# Replacing residues in a nanobody against D-dopachrome decarboxylase

The target is D-dopachrome decarboxylase: MPFVELDTNLPANRVPAGLEKRLCAAAASILGKPADRVNVTVRPGLTMALSGSTEPCAQLSVSSIGVVGTAEDNRSHSAHFFEFLTKELALGQDRILIRFFPLESWQIGKIGTVVTFL

The starting nanobody, numbered sequentially along its chain, is: QVQLVESGGGLVQAGGSLRLSCAASGSIYYIIHMGWYRQAPGKQRELVAVIYGFGTTKYADSVEGRSTISSDNAKNTVYLQLSSLKPEDTAVYYCNAEVLLDTPNGDLGDYWGQGTQVTVSS

Predicted complex (target, then binder):
Amino acid sequence: MPFVELDTNLPANRVPAGLEKRLCAAAASILGKPADRVNVTVRPGLTMALSGSTEPCAQLSVSSIGVVGTAEDNRSHSAHFFEFLTKELALGQDRILIRFFPLESWQIGKIGTVVTFL
Amino acid sequence: QVQLVESGGGLVQAGGSLRLSCAASGSIYYIIHMGWYRQAPGKQRELVAVIYGFGTTKYADSVEGRSTISSDNAKNTVYLQLSSLKPEDTAVYYCNAEVLLDTPNGDLGDYWGQGTQVTVSS
């Protein structure tokens, strides 16, 4: 069950329409997960600095069970997410950062319990 | 809005090989994954193999080492090469795709082909 969160200082009218759906599909494909298990949030218009600059930028957080636990996997995920983000947001690679957060099933709450017991 | 057309099924002797093809057409923005399921008479439909848009593959244990799934993204087509076929591989093979539709709403769709019969004789 992936969680994908995009933070950007691009104003909302500069974020392509439907980006949340396309990011959901891309993340499902990159992570090898069903698209109906991917949860996406897009937060535009934020006050941000990246590498000491307030020029247009984005940060992506990717949390998932079982697929973000190694350097080799994350290297591949990073390459694909960067390709997606640079194209969609028209940002240079030096204006994007990605963080990966491995999750265990007991760290995800759903319907009053944790995913471990579902 | 999306159609999957399978081909390549038929009758084959045990130990033989077969290549299945599935072409997707219609209002497709992005194919998340394509793959193959099979169903023998009186049994549940089961995964055979799936390929995701960035090339990750998954195989059922029963066909691992005897099958290769590949794709031609320019043609929205997936191929399943089956080798060392056994009578237990006899089933109807269905193509499946999860797709982001190229429509104003951008909805997700889950589509199935009509199925192609594979029969493995001893």
């Amino acid at each position: 069950m992936p969680f994908v969160e995009l933070d950007t200082n691009l104003p909302a009218n500069r974020v392509p329409a439907g980006l949340e759906k396309r990011l959901c599909a891309a993340a499902a494909s990159i992570l090898g997960k069903p698209a109906d298990r991917v949860n996406v949030t897009v937060r535009p218009g934020l006050t941000m600095a990246l590498s000491g600059s307030t020029e247009p930028c984005a940060q992506l957080s990717v949390s998932s069970i079982g697929v973000v636990g190694t350097a080799e996997d994350n290297r591949s995920h990073s390459a694909h997410f960067f390709e997606f983000l640079t194209k969609e947001l028209a940002l240079g690679q030096d204006r994007i950062l990605i963080r990966f957060f491995p999750l265990e099933s007991w760290q995800i709450g759903k319907i009053g319990t944790v995913v471990t017991f579902l | 809005q999306v159609q999957l057309v399978e081909s390549g099924g038929g009758l084959v002797q045990a130990g033989g090989s077969l290549r299945l093809s599935c072409a997707a057409s219609g209002s497709i923005y992005y194919i998340i994954h394509m793959g193959w399921y099979r169903q023998a008479p009186g049994k549940q439909r089961e995964l055979v193999a799936v390929i995701y848009g960035f090339g990750t593959t998954k195989y059922a244990d029963s066909v691992e080492g005897r099958s290769t799934i590949s794709s031609d993204n320019a043609k929205n087509t997936v191929y399943l090469q089956l080798s060392s076929l056994k009578p237990e591989d006899t089933a109807v093979y269905y193509c499946n795709a999860e797709v982001l539709l190229d429509t104003p709403n951008g909805d997700l769709g889950d589509y199935w082909g009509q199925g192609t019969q594979v029969t493995v004789s001893s």

All structures and binding effects here are computed rather than measured, so any of them may be mistaken.

## 1. D107P

Asp107, in the nanobody's CDR3 loop, forms a salt bridge with the target's Lys21. Replacing it with proline is expected to hurt, and the starting design remains the current lead.

The mutant cannot be placed reliably on the target. Proline removes the negative charge and restricts the backbone, and either change could be responsible.

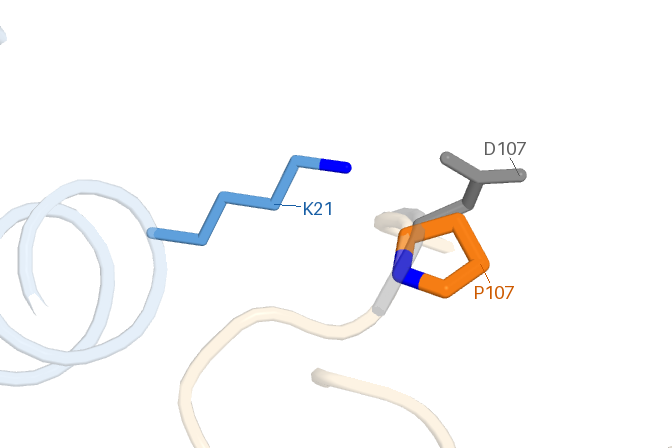
D107P is laid onto the earlier design's pose, with the old side chain in gray, the new one in orange and the target's Lys21 in blue. Here and below, any dashes link polar atoms that lie close in one sampled model; the description keeps to bonds found in a majority of the models.

## 2. N105Q

Nearby in CDR3, Asn105 hydrogen-bonds through its backbone to the target's Lys21. With the longer glutamine, predicted affinity is about the same, so asparagine stays.

Gln105 makes the same bond, as seems reasonable for a contact that does not use the side chain.

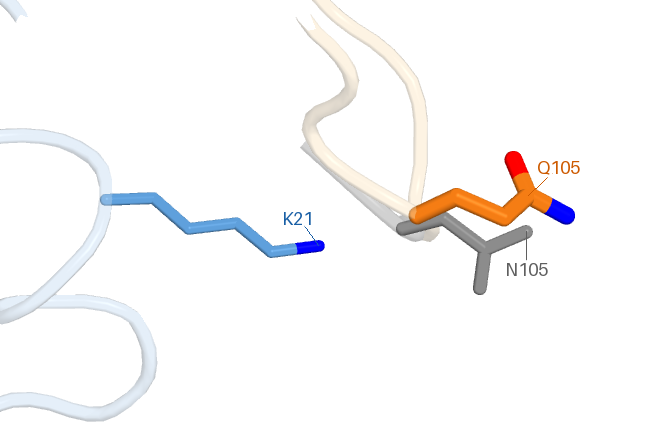
N105Q is shown beside the target's Lys21.

## 3. L100W

Leu100 of CDR3 rests against Arg22 and Ala25 on a target helix. The tryptophan mutant scores below the current lead and is set aside.

No dependable binding arrangement emerges. The double ring may be too large for the space that leucine occupies.

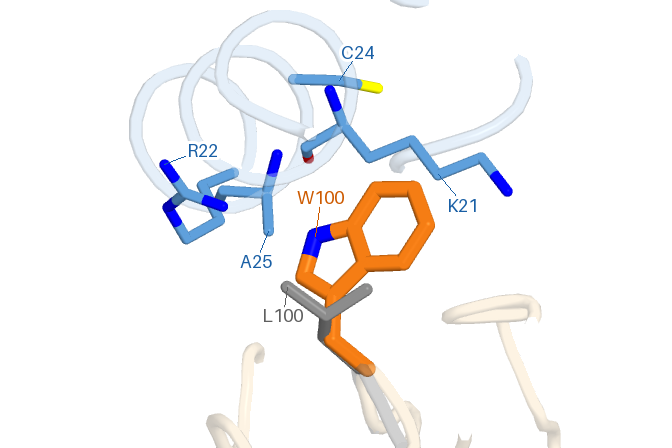
L100W is laid onto the earlier design's pose near the target's Lys21, Arg22, Cys24 and Ala25.

## 4. F54Y

In CDR2, Phe54 lies against the target's Ser29, Ile30 and His80, and its backbone hydrogen-bonds to Ser29. Tyrosine adds a hydroxyl to this ring. Predicted binding is stronger, and the mutant becomes the current lead.

Tyr54 keeps the same contacts, while the nanobody's Tyr52 gains a hydrogen bond to the backbone of the target's Gly32. The benefit may come from a small resettling of CDR2, since the added hydroxyl shows no bond of its own to the target.

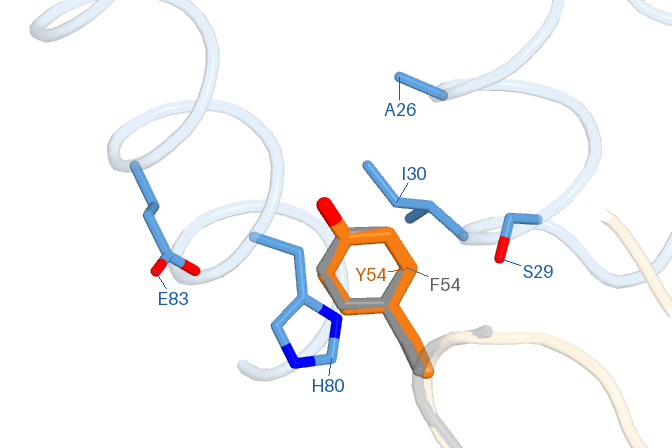
F54Y is shown with the target's Ala26, Ser29, Ile30, His80 and Glu83.

## 5. Y54L

Leucine now replaces the nanobody's Tyr54, whose ring meets the target's Ser29, Ile30 and His80. This mutant underperforms badly in silico, so tyrosine is kept.

Its position on the target is uncertain. Leucine is hydrophobic but lacks the broad, flat face of phenylalanine and tyrosine, which suggests that this patch prefers an aromatic ring.

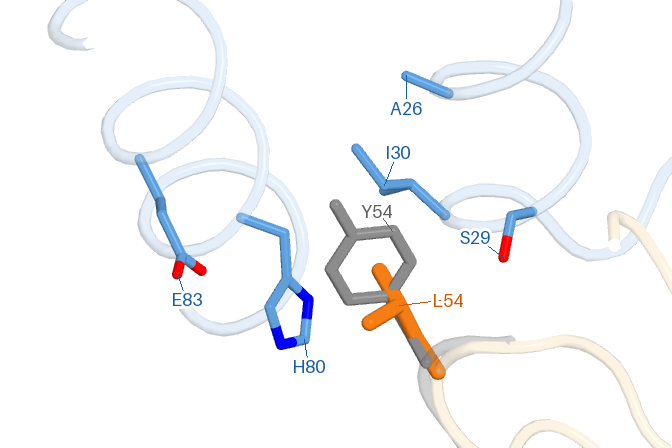
Y54L appears among the target's Ala26, Ser29, Ile30, His80 and Glu83.

## 6. D107T

Threonine, small and neutral, takes the place of the nanobody's Asp107, the salt-bridge partner of the target's Lys21. Predicted affinity is lower, and the replacement is dropped.

The modelled complex is too uncertain to show new contacts. Threonine and proline differ greatly, yet both hurt here, so the lost charge is the simplest shared explanation.

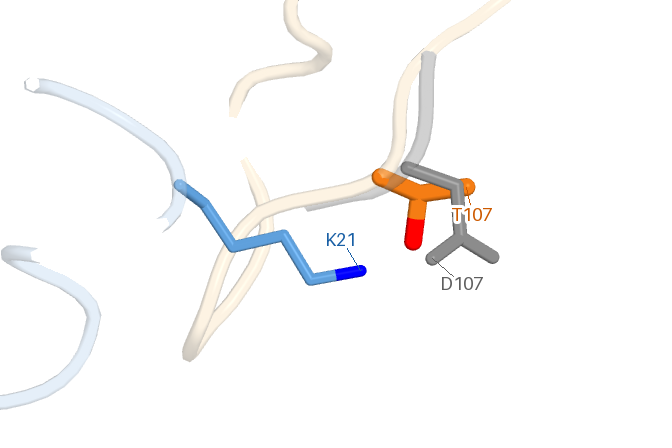
D107T is shown next to the target's Lys21.

## 7. L100T

The nanobody's Leu100, in contact with the target's Arg22 and Ala25, is shortened to threonine. The mutant scores far below the current lead, which stays unchanged.

It finds no well-defined seat on the target. Threonine is more polar and branches closer to the backbone, so it probably cannot cover the helix as leucine does.

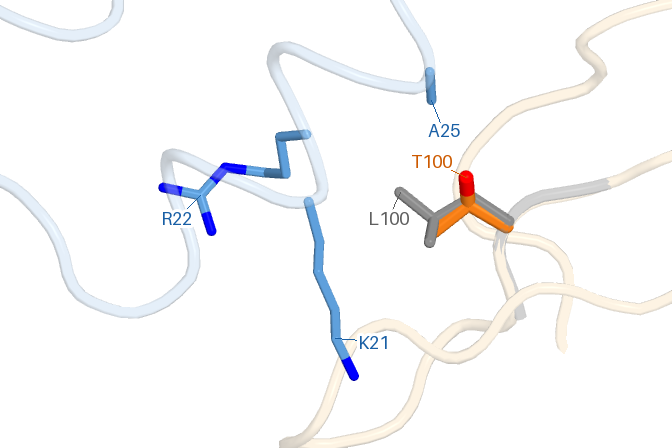
L100T is shown with the target's Lys21, Arg22 and Ala25.

## 8. L100Y

Tyrosine is next at the same CDR3 position, where leucine touches the target's Arg22 and Ala25. Predicted binding is much weaker, and Leu100 remains.

The prediction offers no trustworthy placement. Together with the tryptophan result, this suggests that an aromatic ring fits poorly here, despite its extra surface.

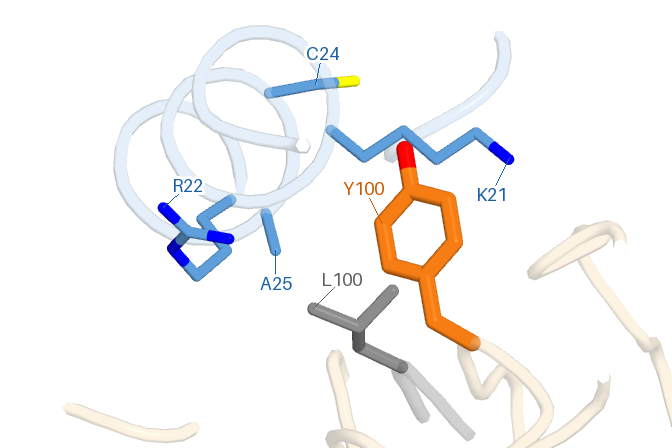
L100Y appears beside the target's Lys21, Arg22, Cys24 and Ala25.

## 9. E98L

Glu98 in CDR3 sits against the target's Ala35 and hydrogen-bonds to its backbone. A leucine here is expected to hurt a great deal, so glutamate is retained.

How the mutant would bind is unresolved. Leucine could offer nonpolar contact to an alanine, but its side chain cannot hydrogen-bond, and losing that anchor is a likely cause.

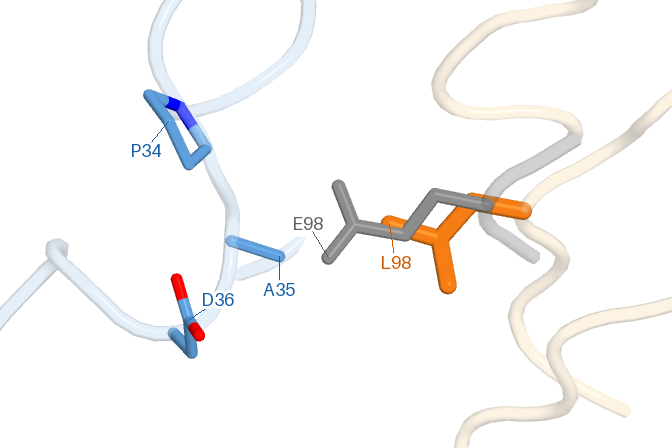
E98L is shown with the target's Pro34, Ala35 and Asp36.

## 10. G106Y

Gly106 in CDR3 only grazes the target's Lys21. With tyrosine in its place, the mutant outperforms the current lead in silico and takes over, carrying F54Y along.

Tyr106 lies against the target's Gly18, Lys21 and Arg22. The ring probably fills unused space: glycine leaves the target's backbone accessible, and lysine and arginine have long hydrocarbon stems that a ring can cover.

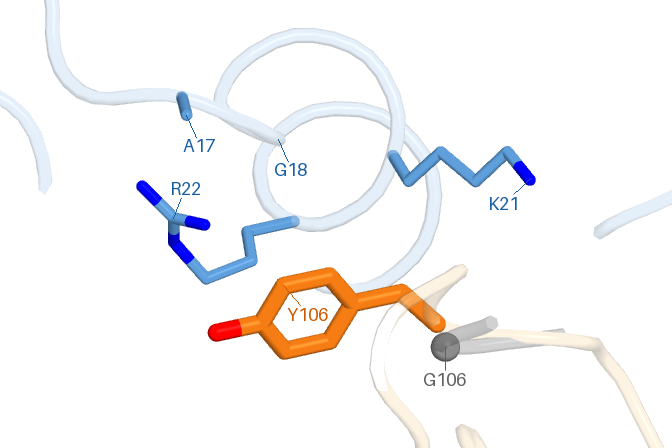
G106Y is shown with the target's Ala17, Gly18, Lys21 and Arg22.

## 11. Y106D

Aspartate replaces the nanobody's Tyr106, putting a negative charge where the ring touches the target's Gly18, Lys21 and Arg22. Predicted affinity is far lower, and tyrosine stays.

Asp106 still touches Lys21 and forms a salt bridge with Arg22, but loses the contact with Gly18. A charge pair must pay for displacing water, and this one apparently does not make up for the surface that the ring covers.

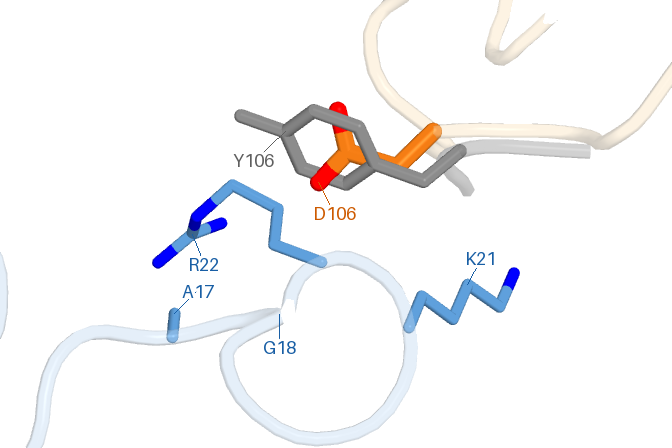
Y106D appears near the target's Ala17, Gly18, Lys21 and Arg22.

## 12. L100D

This mutant puts aspartate at the nanobody's Leu100, which leans on the target's Arg22 and Ala25. It underperforms by a wide margin in silico and is discarded.

No reliable complex is obtained, even with a positive arginine nearby. Burying a charge against Ala25 is probably costly. All the replacements tried here are consistent with a need for a medium-sized aliphatic side chain.

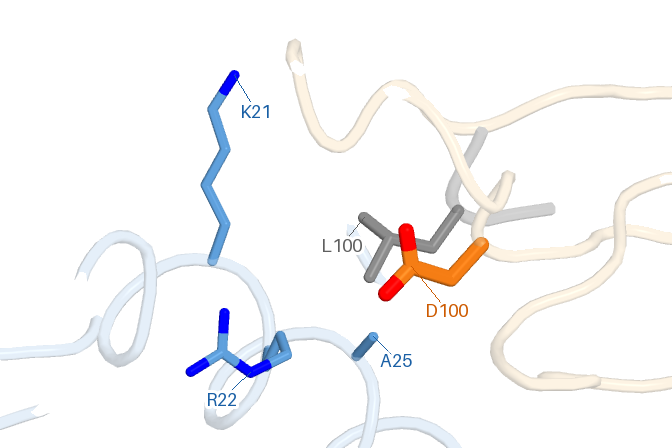
L100D is shown beside the target's Lys21, Arg22 and Ala25.

## 13. G53D

Gly53 in CDR2 uses its backbone to hydrogen-bond to the target's Ser29. When it becomes aspartate, predicted binding is weaker, so the current lead keeps glycine.

The bond survives in the mutant, and the contacts do not explain the loss. Possibly the loop favors glycine's flexibility or tolerates a charge poorly.

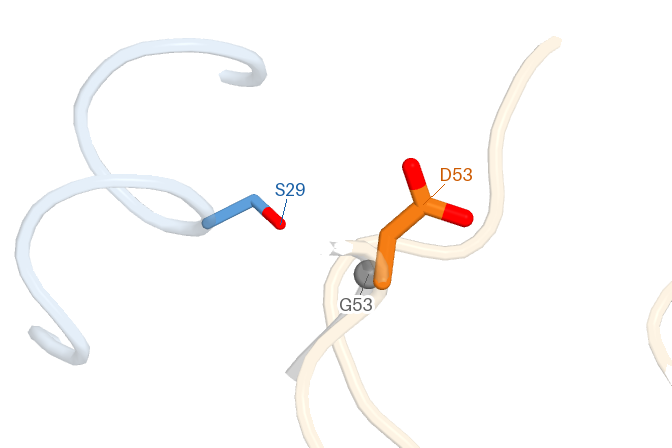
G53D is shown with the target's Ser29.

## 14. Y30F

Tyr30 in CDR1 contacts the target's Ala25 and Ser29 and hydrogen-bonds to the latter. Phenylalanine removes its hydroxyl. The mutant scores above the current lead and succeeds it, with F54Y and G106Y retained.

Phe30 touches both residues without the hydrogen bond, and the backbone of the nanobody's Ile32 gains a bond to that same serine. The serine may simply have traded partners for a better-placed one while the ring preserves the packing.

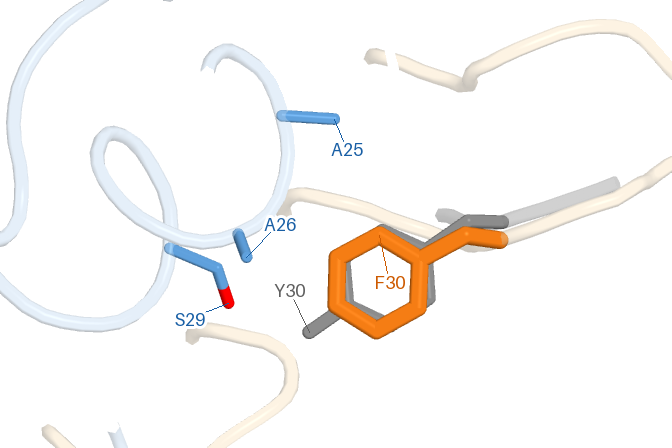
Y30F appears with the target's Ala25, Ala26 and Ser29.

## 15. N105D

The nanobody's Asn105, whose backbone bonds to the target's Lys21, changes to the similarly shaped but charged aspartate. The mutant scores about level with the current lead and is not adopted.

Asp105 keeps the backbone bond and forms no salt bridge with the lysine. As with glutamine, the side chain seems to matter little.

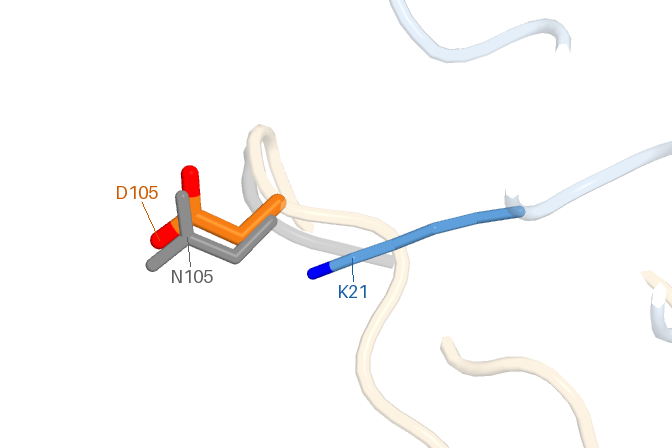
N105D is shown next to the target's Lys21.

## 16. I32Y

Ile32 in CDR1 nestles against the target's Ala25, Ala28 and Ser29, with its backbone bonded to that serine. Replacing it with tyrosine is expected to hurt severely, and isoleucine stays.

The mutant has no clear binding orientation. These small target residues probably let the helix come close to the nanobody, leaving too little room for a long ring.

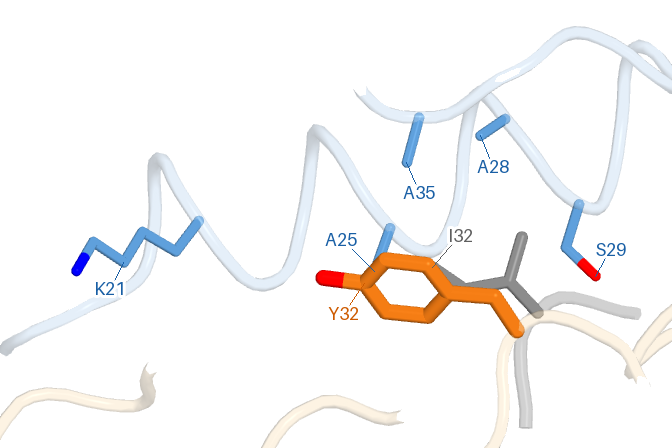
I32Y is shown among the target's Lys21, Ala25, Ala28, Ser29 and Ala35.

## The final design

The best design overall carries Y30F, F54Y and G106Y. Its predicted binding is much stronger than that of the starting nanobody, and its interface is modelled with confidence.

Its sequence is: QVQLVESGGGLVQAGGSLRLSCAASGSIYFIIHMGWYRQAPGKQRELVAVIYGYGTTKYADSVEGRSTISSDNAKNTVYLQLSSLKPEDTAVYYCNAEVLLDTPNYDLGDYWGQGTQVTVSS

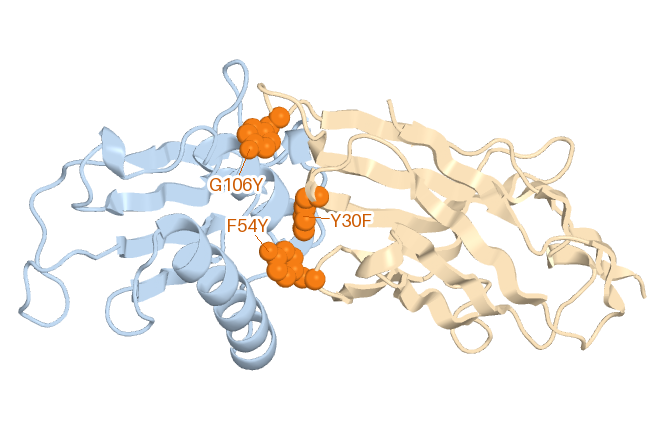
The whole final complex shows the target in pale blue and the nanobody in pale orange, with side chains that differ from the start as orange spheres.

## What this target wants from a binder

The predictions favor close, largely nonpolar coverage of the target helix running from Lys21 to Ile30. Aromatic rings suit three nanobody positions: Phe30 against the target's Ala25 and Ser29, Tyr54 against its Ala26, Ser29, Ile30 and His80, and Tyr106 against its Gly18, Lys21 and Arg22. Around the target's Ala25, they favor the medium aliphatic side chains of the nanobody's Ile32 and Leu100. The nanobody's Tyr29 and Leu108 also touch the target, at Arg22 and Ala35 respectively, but neither is varied.

Hydrogen bonds involving backbone atoms appear to hold this surface in register. The nanobody's Ile32, Gly53 and Tyr54 bond to the target's Ser29, its Tyr52 and Lys58 to the target's Gly32, and its Glu98 to the target's Ala35. Nanobody position 105 bonds to the target's Lys21 whether it holds asparagine, glutamine or aspartate. The nanobody's Asp107 is favored over proline and threonine before Tyr106 arrives, but its salt bridge is absent from the final interface, so its role there is uncertain.

The predictions argue against aromatic rings at nanobody positions 32 and 100, small polar or charged residues at 100, leucine at 54 or 98, and aspartate at 53 or 106. Although the target presents Lys21 and Arg22, none of the negative charges added near them is expected to help. The favored binder matches side-chain shape to each patch and keeps the backbone hydrogen bonds intact.